# Substitutions in an antibody Fv against a Streptomyces putative regulatory protein

The target is a putative regulatory protein from Streptomyces.

Target sequence: MPCRIAYSGQAEASLRALPRPRRTQTDTAVRSTIARDPYGHGSTAPRPRERDYREAALPGAQAVVVYYVSAPAALTITAVRLISL

Starting Fv, numbered sequentially along each chain: VH: EVQLVESGGGLVQPGGSLRLSCAASGFTFSSYFMNWVRQAPGKGLEWVGEIMNKRNSYTTHYAESVKGRFTISRDDSKNSLYLQMNSLKTEDTAVYYCARGQFSLEDLLSDKRPNPPWGQGTTVTVSS VL: DIVMTQTPLSLSVTPGQPASISCKSSQSLKSSNFLNFLNWVLQKPGQSPQRLIYEASNRFSGVPDRFSGSGSGTDFTLKISRVEAEDVGVYYCMQDRDYYTFGQGTKLEIK

In silico complex, binder last:
Amino acid sequence: MPCRIAYSGQAEASLRALPRPRRTQTDTAVRSTIARDPYGHGSTAPRPRERDYREAALPGAQAVVVYYVSAPAALTITAVRLISL
Amino acid sequence: EVQLVESGGGLVQPGGSLRLSCAASGFTFSSYFMNWVRQAPGKGLEWVGEIMNKRNSYTTHYAESVKGRFTISRDDSKNSLYLQMNSLKTEDTAVYYCARGQFSLEDLLSDKRPNPPWGQGTTVTVSS
Amino acid sequence: DIVMTQTPLSLSVTPGQPASISCKSSQSLKSSNFLNFLNWVLQKPGQSPQRLIYEASNRFSGVPDRFSGSGSGTDFTLKISRVEAEDVGVYYCMQDRDYYTFGQGTKLEIK
Repeated sequence: MPCRIAYSGQAEASLRALPRPRRTQTDTAVRSTIARDPYGHGSTAPRPRERDYREAALPGAQAVVVYYVSAPAALTITAVRLISL
Repeated sequence: EVQLVESGGGLVQPGGSLRLSCAASGFTFSSYFMNWVRQAPGKGLEWVGEIMNKRNSYTTHYAESVKGRFTISRDDSKNSLYLQMNSLKTEDTAVYYCARGQFSLEDLLSDKRPNPPWGQGTTVTVSS
Repeated sequence: DIVMTQTPLSLSVTPGQPASISCKSSQSLKSSNFLNFLNWVLQKPGQSPQRLIYEASNRFSGVPDRFSGSGSGTDFTLKISRVEAEDVGVYYCMQDRDYYTFGQGTKLEIK
């Protein structure tokens, strides 16, 4: 079951700044990849000692998502930052 | 209002021991990594060590200069951070600060990262 | 250990003029994508340190916009667009990618 996604205010603002097709594409990519496997391929820990602080590229959406896995036992992810390329 | 208050500093002879405390308030202490940083008289800042949160099994890390002699612990029920210093040396003479770590969910959800102050510091003097 | 080297170590500035401080790390502070784990800290005379910049270029809440950070990888810069009397103190860069390491500090004084 995919993790629940909560976007930060910053991440929501970044999404709203995108044209609608890219906004939908980016949100779909987050939900179809990060939400299904938050520690998976394409996700790295920028600080090696902080496993739950993650960075993942979404090449198809030309975006990078910085996120925190806030409740692994509840499978909840909070997308903290969304950086459009 | 976020506050960090260090205590327990004093004068101690080389080879002695001392325990520092840091009382935290105004934030969800249990969510944060916590750090000790020191500053010798007339010198720059030096990181001493960190302790992670419960989710990270309270794992500790130390600067090489204090490894094996200093132990960091915390009590989340008391919002308190501790530094046990054993086998003290004259080069451990410094003001010791506690500081909140920067990677918590609370900080990451903010549009602009909160800027909590460091504590006021507590002075440790190691001399004969 | 990641070594942080600041230049200059001392800097005297006329009020209203800009100031620039350089920080170099012995290893890259950049993540696989965009994150740079470089912070700037100010210690005013007689005070505890206070944070200014995180992730190379982001101001902490309450930090005036005359402070700006830039750089990536191993080379970073803090700029103050117009120095004010309250900006006096020692500025440290600090990496937080692998444990923590401070630079030597740069003392900023007013002429």

All structures and binding effects described here come from computation, and none has been measured.

## Heavy-chain R113->Q + light-chain F37->S + D96->T

Judged against the parent, here the starting Fv, this variant's predicted hold on the target is far looser. In the parent, light-chain F37 lies against target P46, R47 and Y53, and light-chain D96 makes a backbone hydrogen bond to R47. Heavy-chain R113 has no steady partner. The variant cannot be placed reliably, so losing the aromatic ring is only a plausible cause.

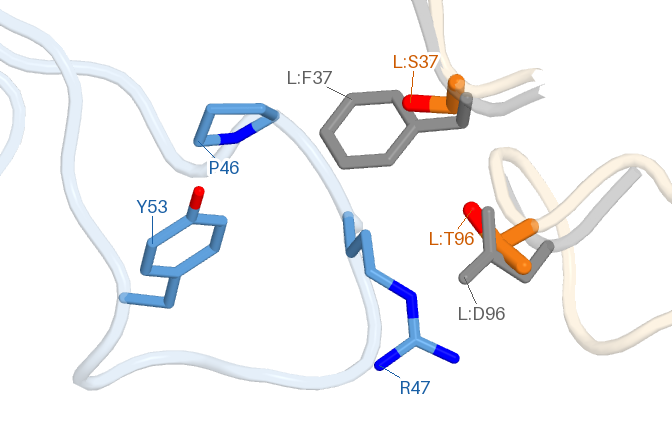
Light-chain F37->S + D96->T overlaid on the parent's pose near target P46, R47 and Y53, with old side chains gray, new ones orange and target residues blue. Only one of the repeated predictions is pictured each time, with dashes for its possible hydrogen bonds; the description keeps to bonds found in a majority of the models.

## Heavy-chain M52->W + D111->I

With M52->W + D111->I, predicted binding deteriorates sharply relative to the parent. Heavy-chain M52 rests on target R49, while heavy-chain D111 only grazes target Q10. No dependable complex emerges. An indole may be too bulky beside R49, though the isoleucine could also contribute.

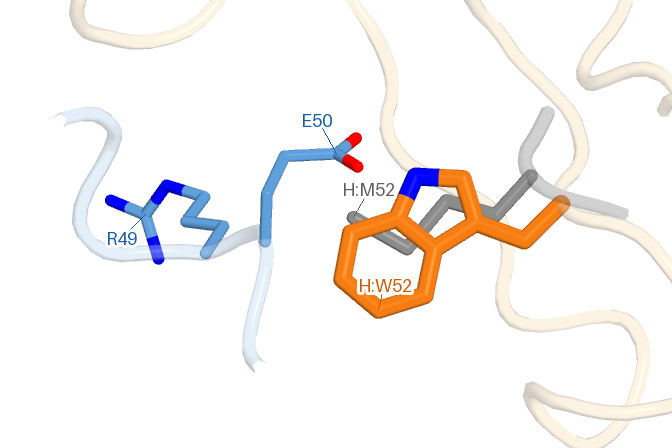
Heavy-chain M52->W beside target R49 and E50.

## Heavy-chain E50->D + light-chain N33->K + Y99->N

This variant and the parent tie in predicted binding. The shorter heavy-chain D50 keeps the salt bridge to target R49, and heavy-chain H61 adds a hydrogen bond there, perhaps offsetting the lost packing of light-chain Y99. Light-chain K33 gives up the asparagine's contacts with target E55 and V64. The parent stays.

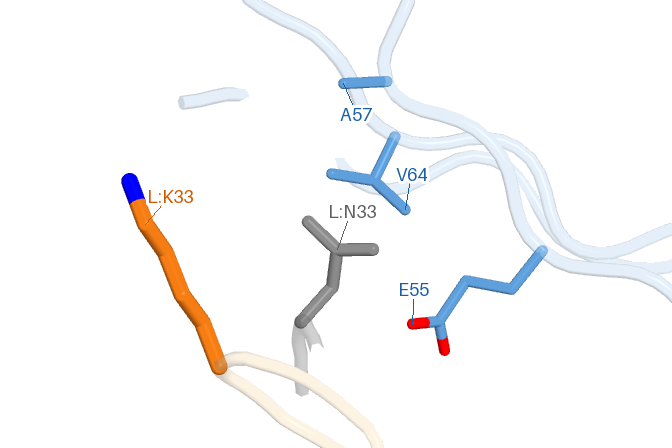
Light-chain N33->K near target E55, A57 and V64.

## Heavy-chain N56->K + light-chain Y54->I + D96->Y

With these substitutions, computed affinity falls. In the parent, heavy-chain N56 brushes target R49, light-chain Y54 has no stable contact, and light-chain D96 bonds through its backbone to target R47. The variant's placement is uncertain, but adding a lysine and removing an acid probably both sit poorly with these arginines.

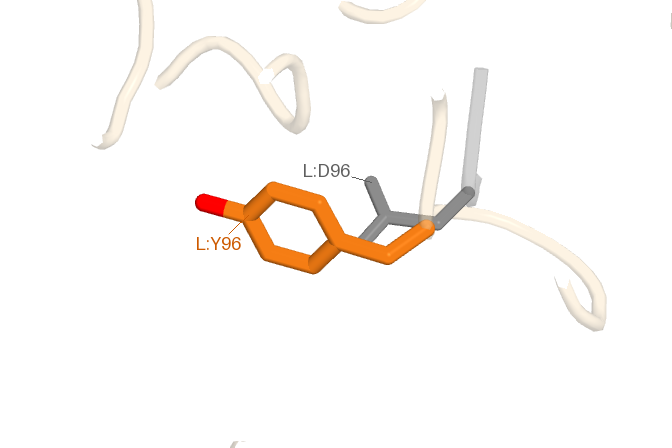
Light-chain D96->Y, with no target residue near enough to draw.

## Light-chain S32->Q + F34->R

The modelled grip of S32->Q + F34->R is looser than the parent's. Light-chain S32 skims target T44 and E55, while light-chain F34 covers target V64. Arginine would be a poor replacement against that nonpolar side chain, although the variant gives no trustworthy pose in which to check this.

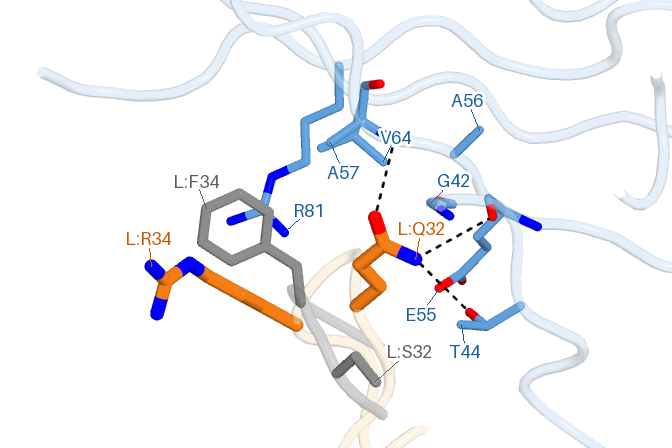
Light-chain S32->Q + F34->R around target T44, E55, V64 and R81.

## Heavy-chain N56->Y + F103->D

For N56->Y + F103->D, predicted binding improves on the parent. Where asparagine hardly reaches the target, heavy-chain Y56 lies along target E50 and R51 and hydrogen-bonds to the backbone of D52. Heavy-chain D103 surrenders the phenylalanine's packing on target R47 and Y53, but neighbouring heavy-chain Q102 gains a hydrogen bond to R47.

Tyrosine offers this polar loop both a broad face and a hydroxyl, which may explain the gain, though the two substitutions are not tested separately. Both are carried forward.

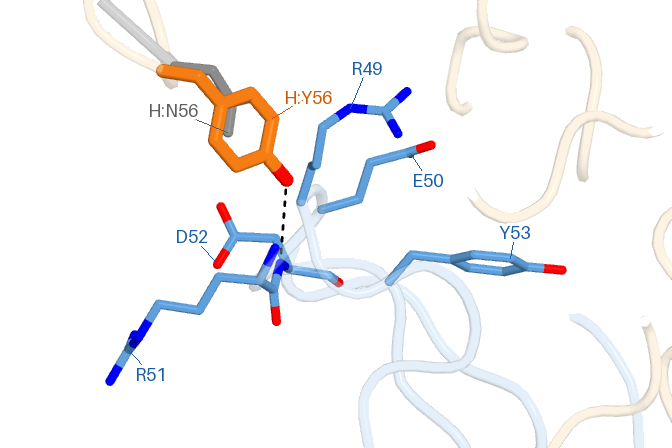
Heavy-chain N56->Y alongside target E50, R51 and D52.

## Heavy-chain Y56->R + light-chain F34->M

Against Y56->R + F34->M, the new parent has a large advantage in predicted binding. Two engaged rings go at once: heavy-chain Y56 from target E50 and R51, and light-chain F34 from target V64, V66 and R81. The variant finds no convincing pose. Lost packing and a positive charge near target R49 and R51 are both possible reasons.

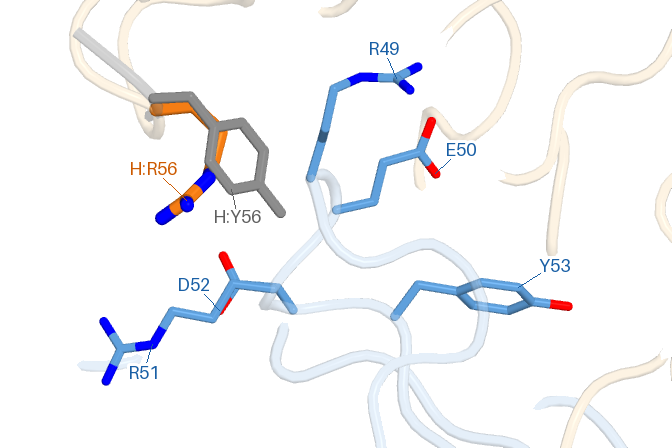
Heavy-chain Y56->R beside target R49 through Y53.

## Heavy-chain L108->F + light-chain F37->L + R97->Y

With this combination, expected affinity drops. Heavy-chain F108 adds target Y68 to the leucine's contact with Y53. However, light-chain L37 reaches only target R47, leaving P46 and Y53, and light-chain Y97 loses the arginine's hydrogen bond to the P46 backbone. The light-chain losses may outweigh the added packing.

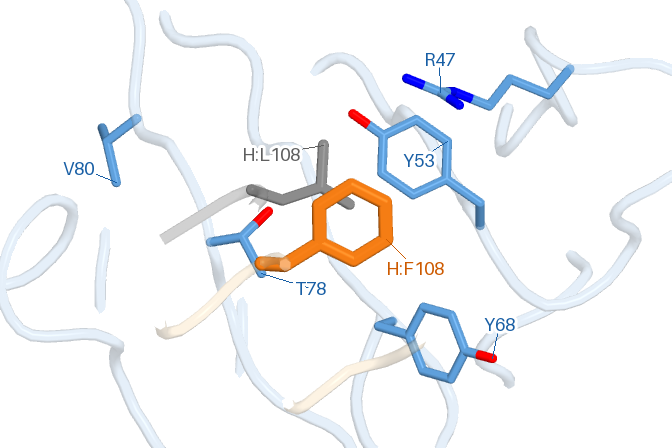
Heavy-chain L108->F among target Y53, Y68, T78 and V80.

## Heavy-chain R55->L + L109->N

The predicted hold of R55->L + L109->N is neither firmer nor looser than the parent's. Heavy-chain R55 forms a salt bridge with target D52 and hydrogen-bonds to Y68 and the backbone of V69 and S70, whereas leucine merely grazes D52. Heavy-chain N109 keeps the contact with target S8. New contacts elsewhere may compensate, or the arginine's network may be worth less than it looks.

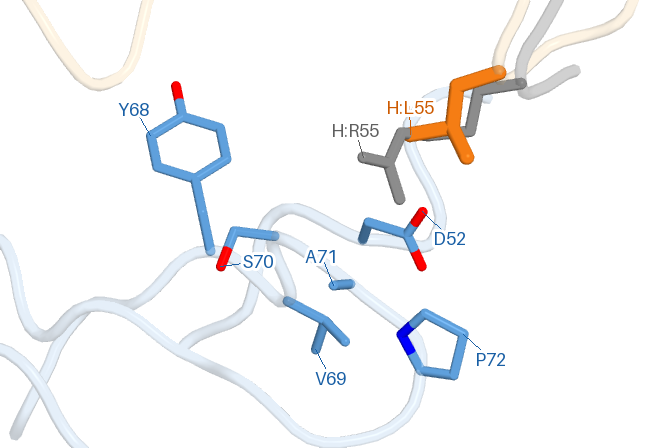
Heavy-chain R55->L near target D52, Y68, V69 and S70.

## Heavy-chain L108->G + D111->Y

With L108->G + D111->Y, computed binding is essentially unchanged. Glycine removes the packing of heavy-chain L108 on target Y53, while heavy-chain Y111 settles against target Q10, which the aspartate scarcely reaches. The loss and gain may cancel, and the parent is retained.

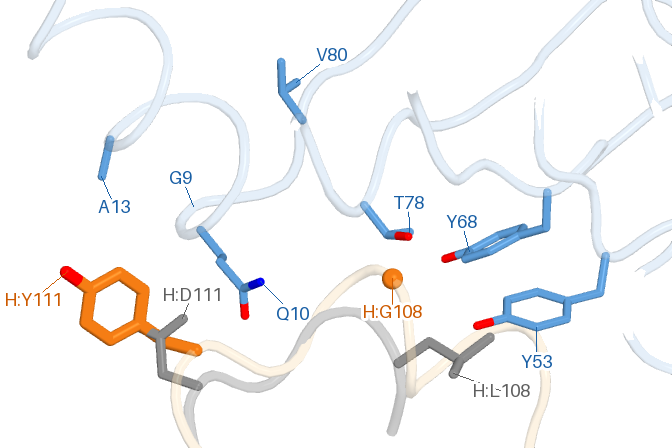
Heavy-chain L108->G + D111->Y with target Q10, Y53, Y68 and T78.

## Heavy-chain L108->H + light-chain S32->K

Between L108->H + S32->K and the parent, the predicted binding advantage goes to the variant. Heavy-chain H108 keeps the contact with target Y53 and extends to T78. Light-chain K32 only brushes target T44 and E55 in this model, where serine makes a backbone hydrogen bond to E55.

A compact polar ring may suit the tyrosine and threonine surface, but hydrogen bonds are also lost elsewhere, and the contacts do not fully explain the gain. This variant becomes the parent.

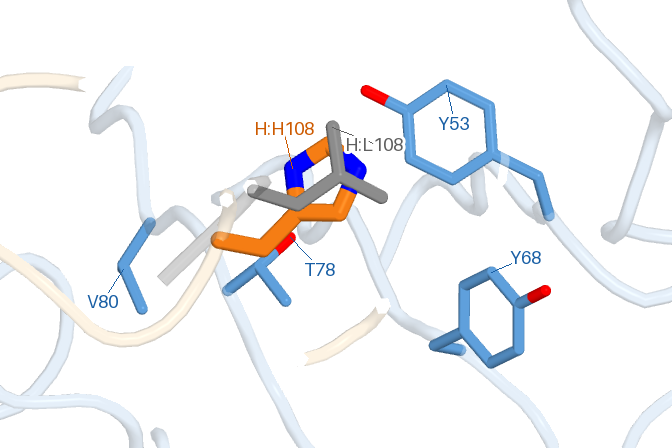
Heavy-chain L108->H among target Y53, Y68, T78 and V80.

## Light-chain L35->F + R97->K + Y99->L

With these substitutions, modelled affinity stays about where it was. Light-chain F35 covers target P46, Y53 and V66 as leucine does, and light-chain L99 takes over the tyrosine's packing on target R49. Light-chain K97 drops the hydrogen bond to the target P46 backbone, and light-chain D98 loses its salt bridge to R49, without evident net cost. Nothing is carried forward.

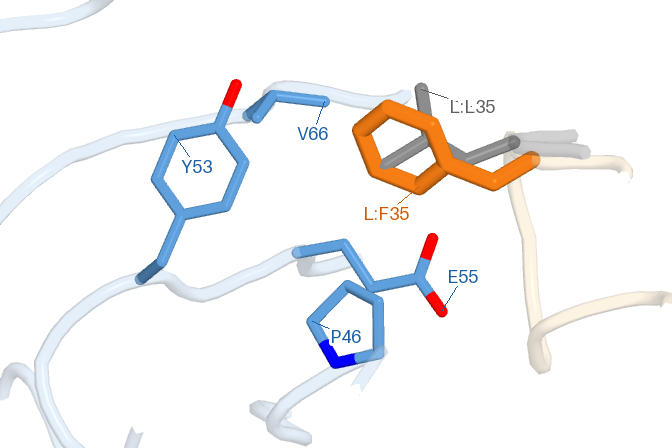
Light-chain L35->F beside target P46, Y53 and V66.

## Light-chain S31->R + D98->A

Compared with the parent, S31->R + D98->A is predicted to hold the target far more loosely. Light-chain S31 tucks against target P46 and hydrogen-bonds to target E55, while light-chain D98 pairs with target R49. No reliable pose is obtained. Since the preceding variant tolerates losing that salt bridge, crowding by the new arginine is the likelier cause, though unproven.

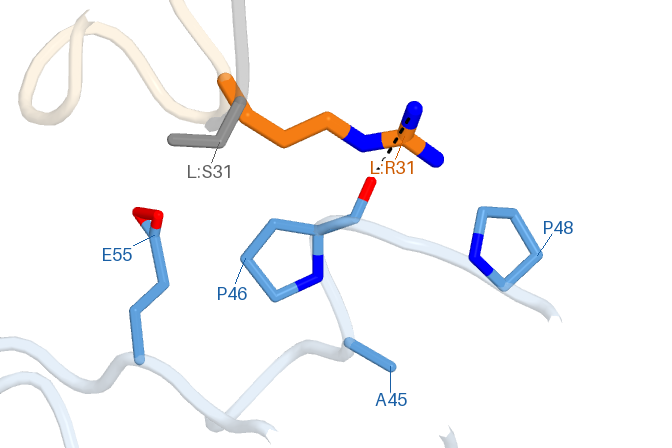
Light-chain S31->R near target P46, P48 and E55.

## Heavy-chain S31->G + H108->F + light-chain L35->F

For this variant, predicted binding deteriorates. Heavy-chain position 31 has no steady contact either way. Heavy-chain F108 keeps target Y53 but loses T78, and light-chain F35 retains only target V66, letting go of P46 and Y53. L35->F is tolerated in an earlier combination, so suspicion leans toward H108->F or the pairing of the two rings.

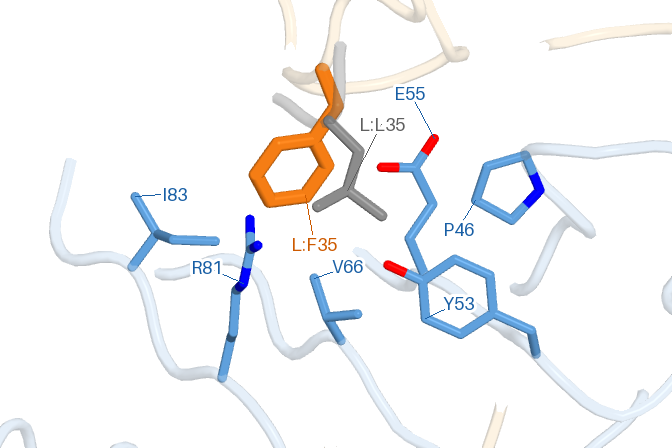
Light-chain L35->F with target P46, Y53, V66 and I83.

## Heavy-chain M52->Q + light-chain N33->F + Y99->L

In computed binding, this variant has the advantage over the parent. Heavy-chain Q52 hydrogen-bonds to the backbone of target R49, a residue the parent's methionine only skims. Light-chain F33 preserves the asparagine's contacts with target E55 and V64 and spreads onto A56 and A57. Light-chain L99 still rests on target R49, and heavy-chain H108 gains a hydrogen bond to target Y68.

An amide meeting the loop backbone and a ring covering small nonpolar residues could each help, but neither is isolated. All three substitutions pass into the parent.

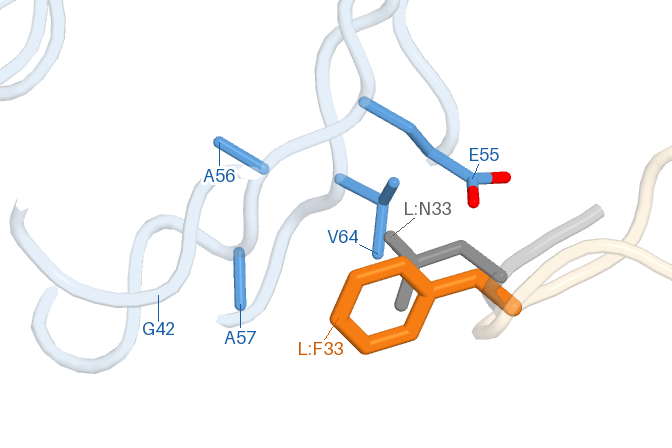
Light-chain N33->F beside target E55, A56, A57 and V64.

## Heavy-chain F33->Y + R55->D

With F33->Y + R55->D, predicted affinity holds roughly level. Either ring at heavy-chain position 33 makes only glancing contact with target E50. Heavy-chain D55 abandons the salt bridge to target D52 and the bonds to the V69 and S70 backbone. That even charge reversal is tolerated suggests, as the earlier leucine does, that this arginine is dispensable.

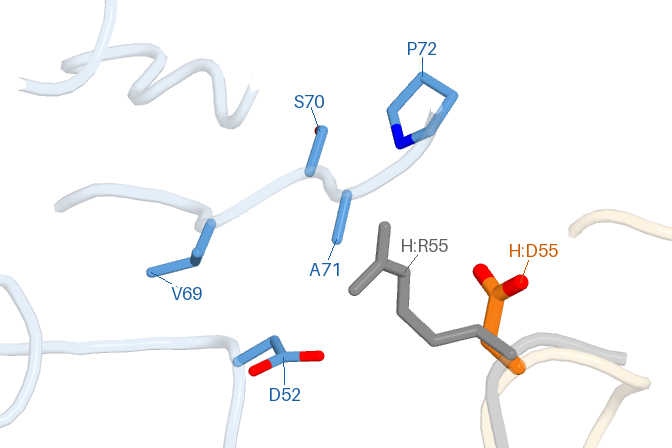
Heavy-chain R55->D near target D52, V69, S70 and A71.

## Light-chain F33->Y + F34->Y

The modelled hold of F33->Y + F34->Y is about as firm as the parent's. Light-chain Y33 keeps the phenylalanine's contacts and adds a hydrogen bond to the backbone of target G42. Light-chain Y34 retains target E55 and I83 but leaves V64 and V66. The new bond may balance the lost packing, and the parent stands.

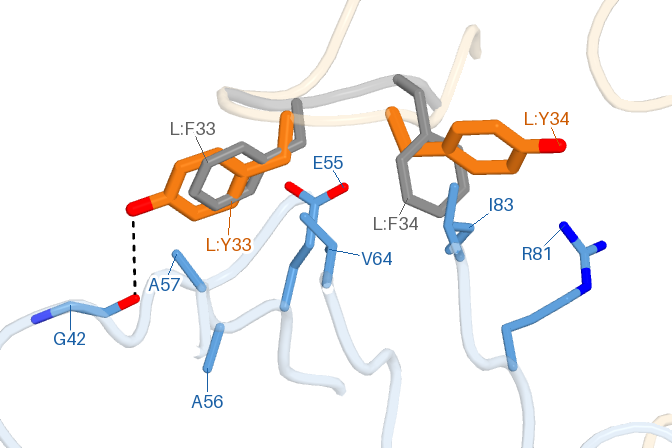
Light-chain F33->Y + F34->Y around target G42, E55, V64 and I83.

## The resulting design and what the target favors

The best design carries heavy-chain M52->Q + N56->Y + F103->D + L108->H and light-chain S32->K + N33->F + Y99->L. Its interface is modelled with confidence, and it is predicted to bind far better than the starting Fv.

Final sequence: VH: EVQLVESGGGLVQPGGSLRLSCAASGFTFSSYFMNWVRQAPGKGLEWVGEIQNKRYSYTTHYAESVKGRFTISRDDSKNSLYLQMNSLKTEDTAVYYCARGQDSLEDHLSDKRPNPPWGQGTTVTVSS VL: DIVMTQTPLSLSVTPGQPASISCKSSQSLKSKFFLNFLNWVLQKPGQSPQRLIYEASNRFSGVPDRFSGSGSGTDFTLKISRVEAEDVGVYYCMQDRDLYTFGQGTKLEIK

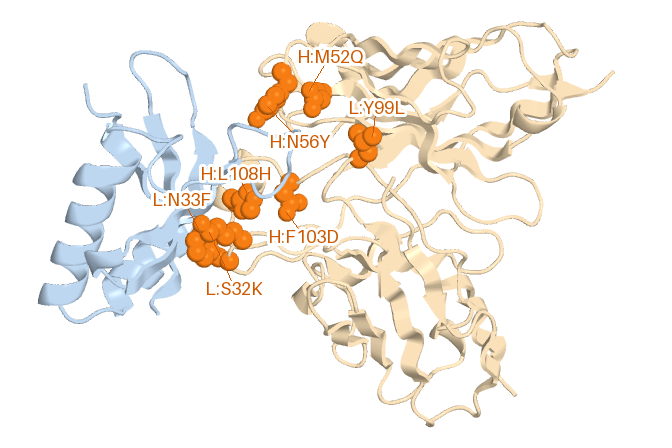
The whole final complex, with the target pale blue, the binder pale orange and side chains that differ from the start as orange spheres.

On the target's strands, the predictions favor aromatic cover from the light chain. Rings at light-chain 33 and 34 span target A56, A57, V64, V66 and I83 while their backbones bond to target E55, and tyrosines serve about as well as phenylalanines. Beside them, a small polar light-chain S31 and the ring of light-chain F37 meet target P46, with F37 also reaching R47 and Y53. Histidine is the favored choice at heavy-chain 108, against target Y53 and Y68, although glycine is tolerated in one combination.

Along the charged target loop from R47 to D52, the predictions favor side chains that can bond to the backbone, namely glutamine at heavy-chain 52 and tyrosine at heavy-chain 56. Light-chain D96 and D98 supply acids opposite target R47 and R49. Heavy-chain 55 and light-chain 99 appear permissive despite their contacts.

The models argue against positive charge at heavy-chain 56, very bulky residues at heavy-chain 52 or light-chain 31, phenylalanine at heavy-chain 108, and removing the rings at light-chain 34 or 37. Each of these preferences is inferred from substitutions made in combination.